# Substitutions in an antibody Fv against a Burkholderiales HTH cro/C1-type protein

The antibody Fv covered parts of two helices and their adjoining loops on its target, an HTH cro/C1-type domain-containing protein from Burkholderiales. This surface combined hydrophobic side chains, exposed backbone and several charged residues. Nothing was measured at the bench: all structures and effects on binding were computed.

Target sequence: MKNADDTAEYIKNANKMLDAVIAKLGLKNDAALSRRLEVAPPVISKIRHGRLRVGASILISLHETSNFSIAELKSFF

Starting Fv: VH: EVQLLESGGGLVRPGGSLRLSCAASEFTFDYLFQVWVRQAPGKGLEWVSAIMVPVNKTYYADSVKSRFTISRDNSKNTLYLQMNSLRAEDTAVYYCARFSYSGGRRSALWGRGTLVTVSS VL: QSVLTQPPSVSAAPGQKVAVSCSGSSSLIGAYAVSWYQQLPGTAPKLLIYDDDERPSGIPDRFSGSKSGTSATLGITGLQTGDEADYYCGTIDNSLDLTVFGGGTRLTVL

Co-folded model of the target and the binder:
């Protein structure tokens, strides 16, 4: 079984990535990010609470909307 | 109560170089845009350069691109601006600042500024 | 050449109210969060409003922000002589990947 500390660190790093994208884009909140990514608001909330992992499609959407490279986005992890 | 203190300003001739430093009073590992903003005498604020922590992506205004280099040293909690090929129009007070976003809140912290004068 | 336009100066008497405007394009003011900064004479700027209308801790509620279309407004009520300062709006210019500032507005309290 995976170490609980590794899971908690993953969730923390995912939250840092989302916060950095919001800050870079000058967005007000998660709702604004979900609209920019064209995903339902629960998607962002699930990522923040560890109920959804950041998959390839979200990573690509973040890349396309934020002008971070995939390598830069992955560096949060 | 993090405090930022700039240093390294002074008088320099056109074509010269200076390196500005911005020391923070406490370590922080937050995601911060660490930035340089300048203000020419009697003029408004101009965003010059930024680095996003921890990814170290850097940003430059077109007016300073290729001449200025932003960097940081986490072990010293210090932000730098290397300024080369200085011109008279670079004369300004240079502020360092930190901008953060966490938990839906934004904050900004500014240093007191350091004066750079480029004159022959 | 994205530019945020502010009036160069505004004035009002103590106890009155004043509005400082910040105009831009729909691709700036309409798309990105607006911040306001206060710069008292001889001091560094300080964050006054973020995300269009939010106040940081320690900023009294007589300072307010709003946004409509391509224009943002800083409102100050109950003016005090200590409010004499330069006020700057700021937002993201995505084409430059940097925050842009308005030209600043000098508030005089007469």
């Amino acid at each position: 079984m995976k170490n609980a500390d590794d899971t908690a660190e993953y969730i923390k790093n995912a939250n840092k990535m989302l916060d950095a994208v919001i800050a870079k884009l000058g967005l007000k909140n998660d709702a604004a990010l979900s609209r920019r990514l064209e995903v339902a608001p629960p998607v962002i909330s699930k990522i923040r609470h560890g109920r959804l992992r950041v998959g390839a499609s979200i990573l690509i959407s973040l890349h396309e909307t934020s002008n971070f490279s995939i390598a830069e986005l992955k560096s949060f992890f | 109560e993090v405090q930022l203190l700039e240093s390294g300003g002074g008088l320099v001739r056109p074509g010269g170089s200076l390196r500005l430093s911005c020391a923070a009073s406490e370590f922080t590992f937050d995601y911060l845009f660490q930035v340089w903003v300048r203000q020419a005498p009697g003029k408004g604020l101009e965003w010059v350069s930024a680095i996003m922590v921890p990814v170290n992506k850097t940003y430059y205004a077109d007016s300073v691109k290729s001449r200025f280099t932003i960097s940081r040293d986490n072990s010293k909690n210090t932000l730098y601006l290397q300024m080369n090929s200085l011109r008279a129009e670079d004369t300004a007070v240079y502020y360092c600042a930190r901008f953060s976003y966490s938990g839906g809140r934004r904050s900004a912290l500014w240093g007191r500024g350091t004066l750079v004068t480029v004159s022959s | 050449q994205s530019v945020l336009t502010q009036p160069p100066s505004v004035s009002a008497a103590p106890g009155q109210k004043v509005a400082v405007s910040c105009s831009g394009s729909s691709s700036l003011i309409g798309a990105y969060a607006v911040s306001w900064y206060q710069q008292l004479p001889g001091t560094a700027p300080k964050l006054l409003i973020y995300d269009d209308d939010e106040r940081p801790s320690g900023i009294p509620d007589r300072f307010s922000g709003s946004k409509s279309g391509t224009s943002a407004t800083l409102g100050i009520t109950g003016l005090q002589t200590g409010d004499e300062a330069d006020y700057y709006c700021g937002t993201i210019d995505n084409s430059l990947d940097l925050t842009v500032f308005g030209g600043g507005t000098r508030l005089t309290v007469l």

Numbering ran sequentially along each chain, without an antibody scheme. Binder residues are labelled heavy-chain or light-chain, and unlabelled numbered residues belong to the target. Each mutant was made from, and compared with, the parent sequence, meaning the best design at that point.

## 1. Light-chain Y32S

Light-chain Tyr32, in CDR-L1, rested against Leu25. Its replacement was predicted to stabilize the complex greatly and was carried forward. The serine hydrogen-bonded to the Leu25 backbone, as light-chain Asn94 now did too, and contacts appeared at Ala20 and Lys28. A short hydroxyl side chain probably reached backbone that the bulky ring could not.

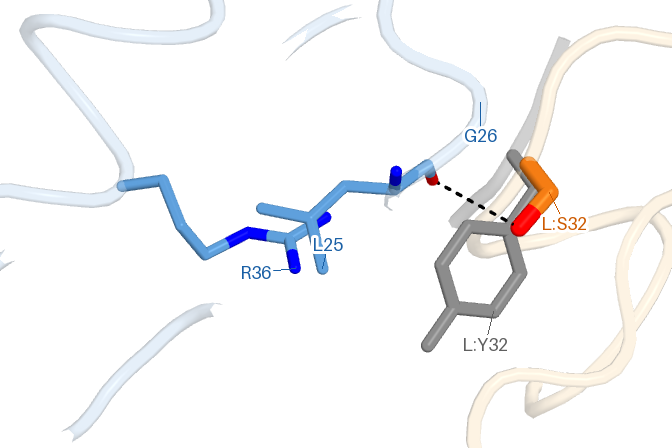
Light-chain Y32S near Leu25, Gly26 and Arg36, with the old side chain gray, the new one orange and target residues blue. In every panel, a dashed line is a polar contact in that particular model; only those that persist from model to model count as bonds in the text.

## 2. Heavy-chain F29D and K57R, light-chain I92R

Heavy-chain Phe29 (CDR-H1) had no persistent contact, while heavy-chain Lys57 (CDR-H2) touched Phe68 and formed a salt bridge with Glu72. Light-chain Ile92 (CDR-L3) grazed Ala23, Lys24 and Gly26. Together the substitutions were predicted to stabilize the complex, and this mutant became the parent sequence.

Heavy-chain Arg57 kept the salt bridge and hydrogen-bonded to the Asn67 backbone, despite lying near the positive Lys24. Light-chain Arg92 bonded to the Lys24 backbone and lay against Leu25 and Gly26, while heavy-chain Asp29 brushed Lys16. The backbone bonds plausibly helped, although no substitution was isolated here.

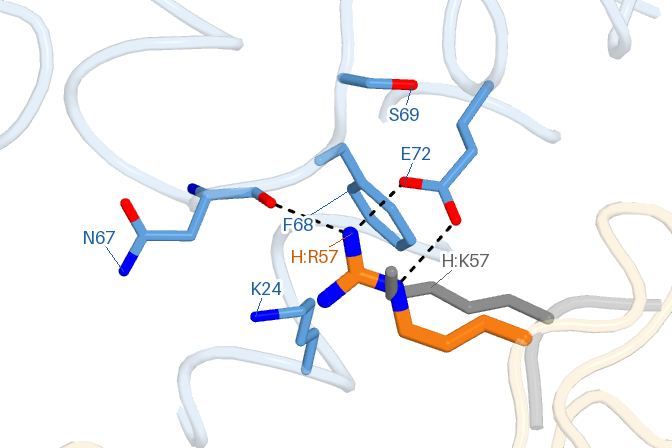
Heavy-chain K57R with Lys24, Asn67, Phe68 and Glu72.

## 3. Light-chain A31D

Light-chain Ala31, in CDR-L1, made marginal contact with Leu27 and Arg36. Aspartate was predicted to destabilize the complex and was not kept. It formed no salt bridge with Arg36, and neighbouring light-chain Ser32 lost its backbone bond, suggesting that the added charge disturbed the loop.

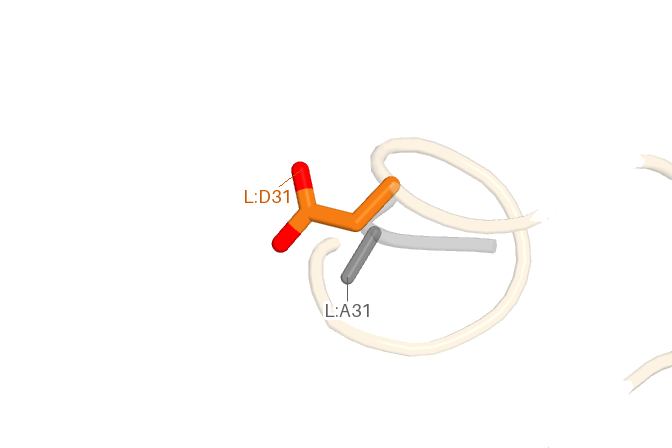
Light-chain A31D, with no target residue close enough to draw.

## 4. Heavy-chain V55I, light-chain N94D

Heavy-chain Val55 (CDR-H2) contacted Glu72 and Phe76, and light-chain Asn94 (CDR-L3) bonded to the Leu25 backbone. Destabilization was predicted, so the parent sequence stood. The isoleucine met Phe68 and Phe76, but the aspartate and light-chain Ser32 both lacked bonds to Leu25. Removing the amide hydrogen-bond donor may have been responsible.

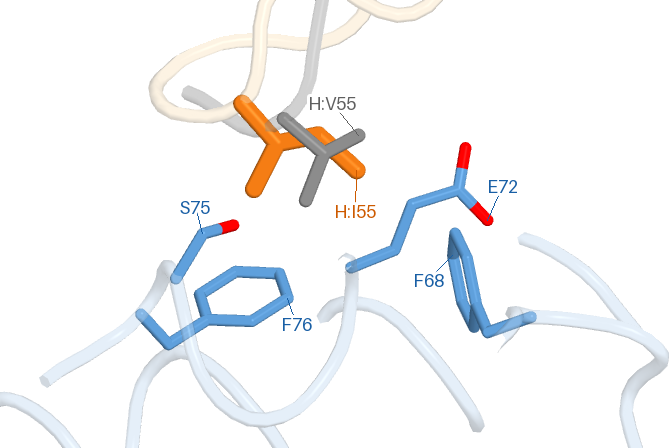
Heavy-chain V55I with Phe68, Glu72, Ser75 and Phe76.

## 5. Heavy-chain Y101F, light-chain R92N

Heavy-chain Tyr101 (CDR-H3) lay against Asp19 and Ile22, while light-chain Arg92 held the Lys24 backbone. The pair was predicted to destabilize the complex strongly and was dropped. Phenylalanine preserved the ring's contacts and added Ala23, whereas asparagine scarcely reached the target. The shortened light-chain residue therefore seemed the likelier cause.

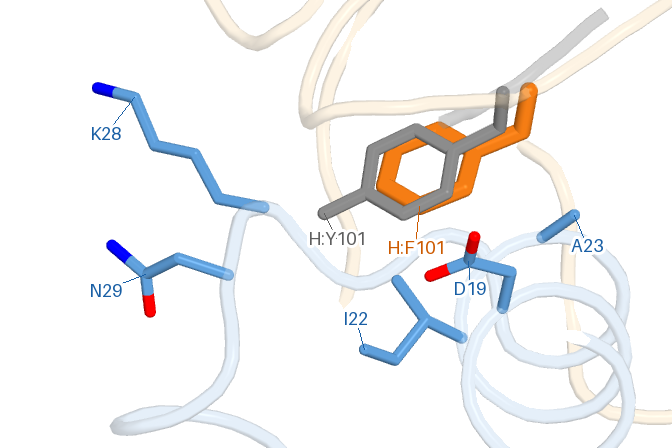
Heavy-chain Y101F with Asp19, Ile22 and Ala23.

## 6. Light-chain R92K

Besides bonding to Lys24, light-chain Arg92 covered Leu25 and Gly26. The model predicted that lysine would destabilize the complex, and arginine stayed. Lysine touched Lys24 and Gly26 without the hydrogen bond. Positive charge alone apparently could not replace the guanidinium group, with its longer reach and multiple donors.

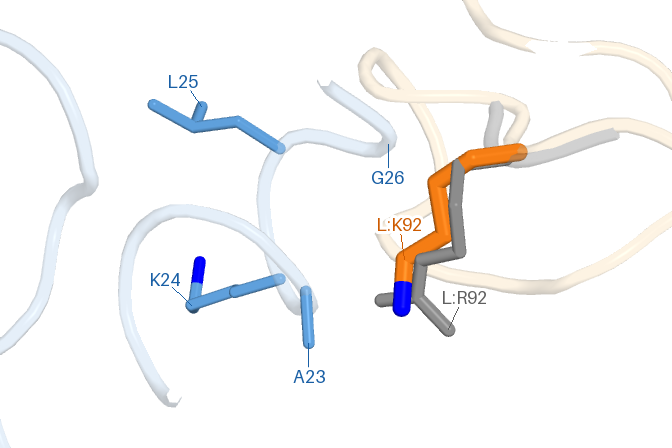
Light-chain R92K with Ala23 through Gly26.

## 7. Heavy-chain Y101S, light-chain S32Y

Heavy-chain Tyr101 contacted Asp19 and Ile22, and light-chain Ser32 bonded to the Leu25 backbone. A large predicted destabilization ruled this mutant out. The new serine hydrogen-bonded to Asp19, but the Fv shifted, losing backbone bonds at Leu25, Gly26 and Asn67 while heavy-chain Asp29 engaged Lys12 and Lys16. Given the first mutant, the restored tyrosine probably contributed.

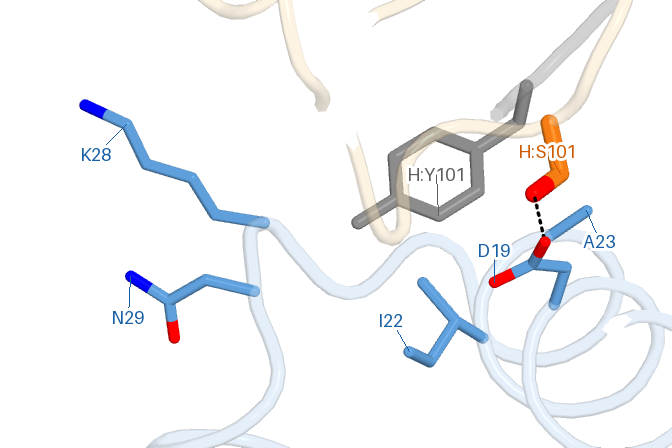
Heavy-chain Y101S with Asp19, Ile22 and Ala23.

## 8. Light-chain S32G

Light-chain Ser32 sat against Gly26 while bonding to Leu25. Removing its side chain was predicted to destabilize the complex severely, so serine was retained. Glycine lost the bond and only skimmed Gly26. Small size thus appeared insufficient without the hydroxyl, and glycine may also have loosened the loop.

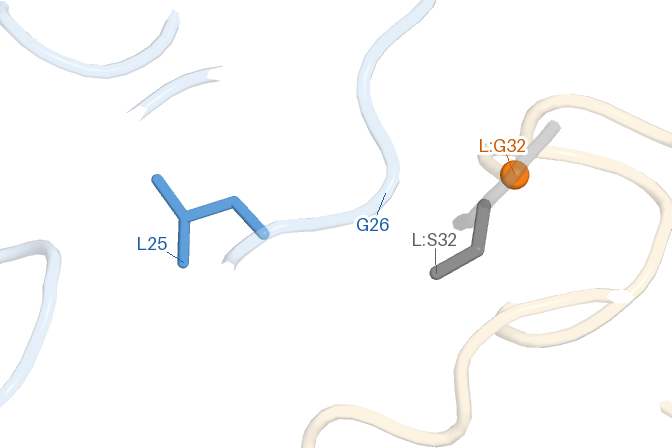
Light-chain S32G with Leu25 and Gly26.

## 9. Light-chain D52E and R92Y

Light-chain Asp52 (CDR-L2) formed a salt bridge with Lys28, and light-chain Arg92 bonded to the Lys24 backbone. These substitutions were predicted to destabilize the complex greatly and were discarded. Glutamate preserved the salt bridge. Tyrosine leaned on Lys24 and Leu25 without a hydrogen bond, and light-chain Ser32 lost its own, again suggesting a dependence on backbone recognition.

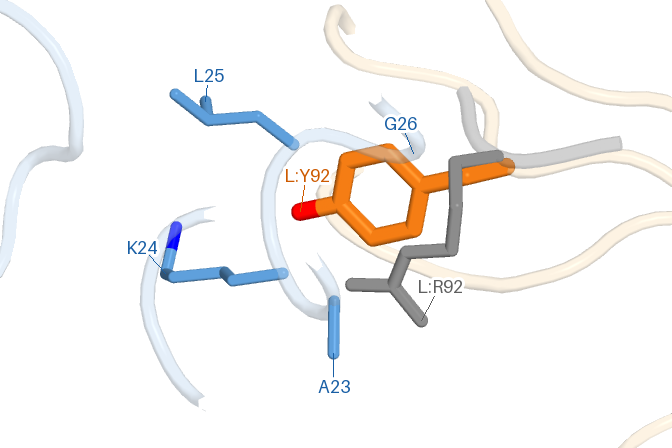
Light-chain R92Y with Ala23 through Gly26.

## 10. Light-chain L28N and A33V

In CDR-L1, light-chain Leu28 had no lasting target contact, and light-chain Ala33 shared a backbone-to-backbone hydrogen bond with Gly26. Predicted to stabilize the complex, this mutant became the parent sequence.

Valine kept that bond and added contact with Lys28, whose backbone gained a bond from heavy-chain Arg106. Light-chain Asp51 and light-chain Asp52 lost their Lys28 contacts. The branched side chain may have fitted the target loop better, although an indirect effect of the asparagine, still out of steady contact, remained possible.

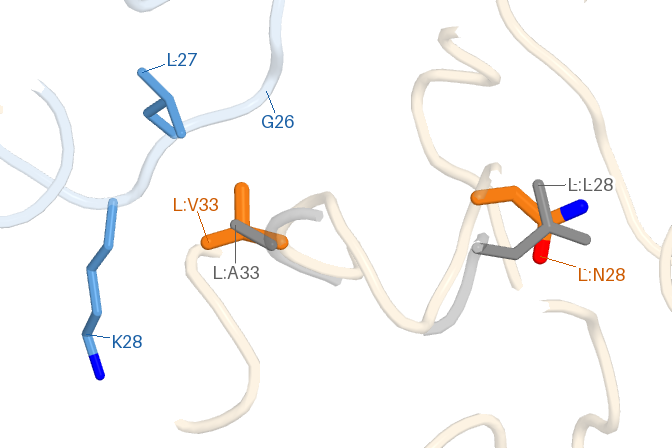
Light-chain A33V and L28N with Gly26, Leu27 and Lys28.

## 11. Heavy-chain R57K and R106I

Heavy-chain Arg57 engaged Glu72 and the Asn67 backbone, while heavy-chain Arg106 (CDR-H3) bonded to the backbones of Leu27 and Lys28. Strong destabilization was predicted, and both arginines stayed. Lysine still paired with Glu72, but isoleucine made no persistent contact. Losing the backbone bonds at both sites probably explained the result.

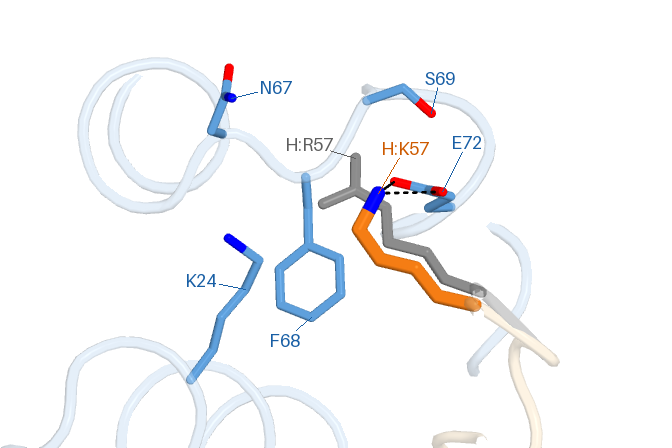
Heavy-chain R57K with Lys24, Asn67, Phe68 and Glu72.

## 12. Light-chain S32N

Light-chain Ser32 still bonded to Leu25 and touched Gly26. Asparagine was predicted to destabilize the complex and was not adopted. It kept only the Gly26 contact, while light-chain Asn94 and heavy-chain Arg106 lost their respective bonds to Leu25 and Lys28. The larger amide presumably had unsuitable geometry despite its polarity.

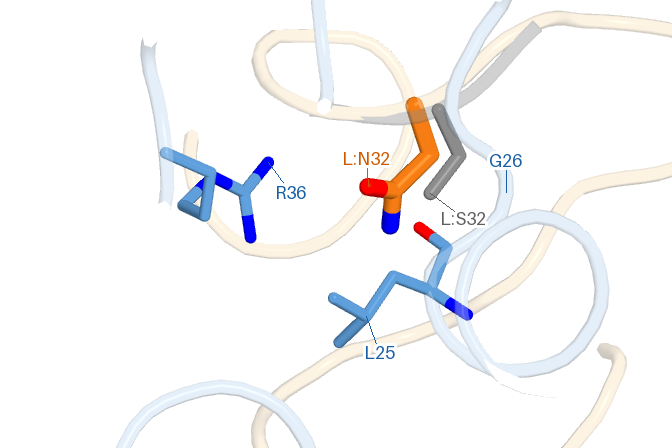
Light-chain S32N with Leu25, Gly26 and Arg36.

## 13. Heavy-chain S102N

Heavy-chain Ser102, in CDR-H3, only grazed Asp19. Predicted stability was essentially unchanged, and the parent sequence stood. Asparagine remained equally peripheral, which may explain the tolerance. A new bond from the heavy-chain Gly103 backbone to Asp19 brought no evident benefit.

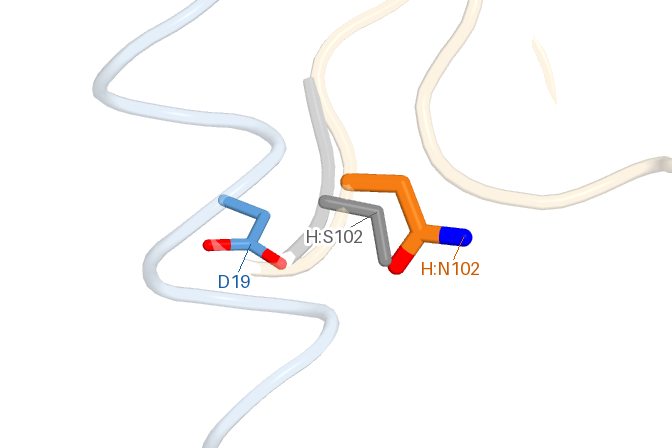
Heavy-chain S102N with Asp19.

## 14. Heavy-chain L32Y

Heavy-chain Leu32, in CDR-H1, lightly touched Asp19, Ala20 and Ala23. Tyrosine was predicted neither to stabilize nor to destabilize the complex appreciably, and was not kept. It made fuller contact with Asp19 and Ala20, so the contacts did not explain the neutral outcome.

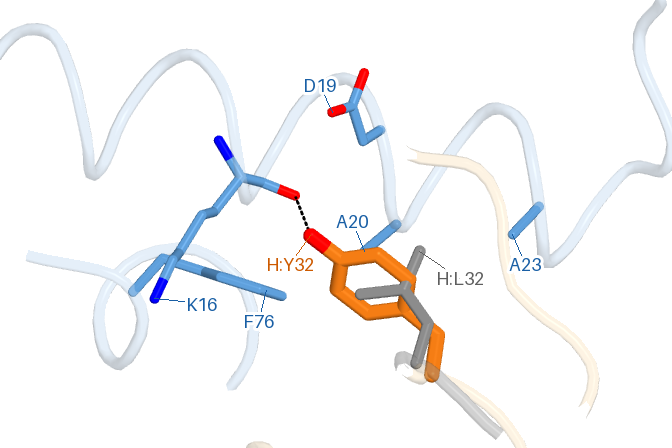
Heavy-chain L32Y with Lys16, Asp19, Ala20 and Ala23.

## 15. Heavy-chain Y101A and S102D, light-chain S32D

Heavy-chain Tyr101 covered Asp19, Ile22 and Ala23, heavy-chain Ser102 bordered Asp19, and light-chain Ser32 bonded to Leu25. The combination was predicted to destabilize the complex severely and was rejected. The mutant could not be placed reliably on the target, leaving its contacts unknown. Loss of the ring, loss of the light-chain hydroxyl and repulsion from Asp19 were all possible causes.

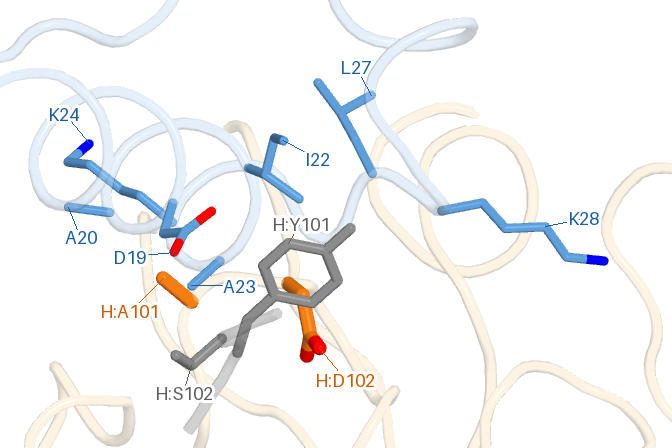
Heavy-chain Y101A and S102D, overlaid on the pose of the parent sequence, with Asp19, Ile22 and Ala23.

## 16. Light-chain R92F

Light-chain Arg92 bonded to the Lys24 backbone and touched Gly26. With phenylalanine predicted to destabilize the complex, the parent sequence was retained. The ring met Lys24 and Leu25 but could not supply the hydrogen bond, and light-chain Asn94 and heavy-chain Arg106 also lost backbone bonds. Nonpolar contact seemed a poor exchange for this network.

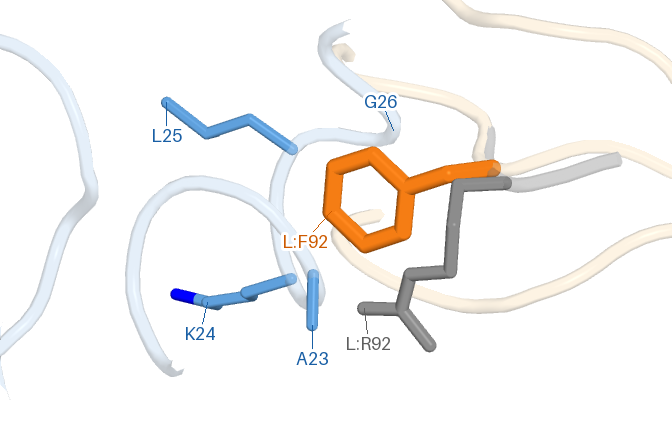
Light-chain R92F with Ala23 through Gly26.

## 17. Heavy-chain L32K, R57L and R106F

Heavy-chain Leu32 skimmed the helix around Ala20, heavy-chain Arg57 engaged Asn67 and Glu72, and heavy-chain Arg106 held Leu27 and Lys28. The substitutions were predicted to destabilize the complex and were not kept. The new leucine rested on Phe68 and Glu72, but neither lysine nor phenylalanine made lasting contact. The arginines' polar bonds vanished, as did a salt bridge from heavy-chain Asp29 to Lys16, and these losses probably outweighed the new packing.

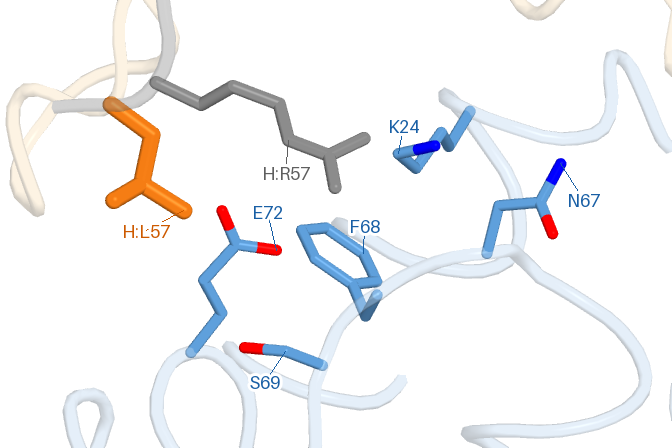
Heavy-chain R57L with Lys24, Asn67, Phe68 and Glu72.

## The final design and the target's preferences

Mutant 10 was the best design, combining heavy-chain F29D and K57R with light-chain L28N, Y32S, A33V and I92R. Relative to the starting Fv, these substitutions were predicted to stabilize the complex greatly, and the interface was modelled with confidence.

Final Fv: VH: EVQLLESGGGLVRPGGSLRLSCAASEFTDDYLFQVWVRQAPGKGLEWVSAIMVPVNRTYYADSVKSRFTISRDNSKNTLYLQMNSLRAEDTAVYYCARFSYSGGRRSALWGRGTLVTVSS VL: QSVLTQPPSVSAAPGQKVAVSCSGSSSNIGASVVSWYQQLPGTAPKLLIYDDDERPSGIPDRFSGSKSGTSATLGITGLQTGDEADYYCGTRDNSLDLTVFGGGTRLTVL

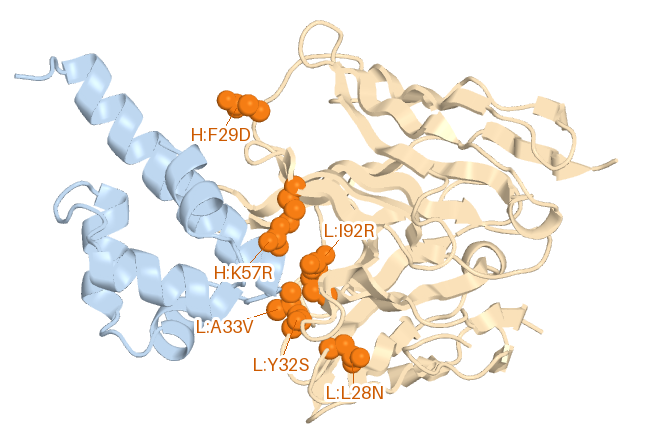
The whole final complex, with the target pale blue, the binder pale orange and side chains that differ from the start as orange spheres.

Above all, the predictions favored hydrogen bonds to the target backbone from Lys24 to Lys28. Single substitutions supported serine at light-chain 32 and arginine at light-chain 92. Evidence for asparagine at light-chain 94, valine at light-chain 33 and arginines at heavy-chain 57 and 106 came only from combined substitutions.

Around this network, the favored design placed an aromatic ring at heavy-chain 101 against Asp19, Ile22 and Ala23, and hydrophobic side chains at heavy-chain 52, 54 and 55 over Phe68 and Phe76. Aspartates at heavy-chain 29, light-chain 97 and light-chain 53 paired with Lys16, Lys24 and Lys28, respectively. Heavy-chain 32 tolerated tyrosine and heavy-chain 102 asparagine, without gain.

The predictions disfavored aspartate at light-chain 31, glycine or larger side chains in place of light-chain Ser32, and replacements for light-chain Arg92 that offered charge or packing but gave up its backbone hydrogen bond.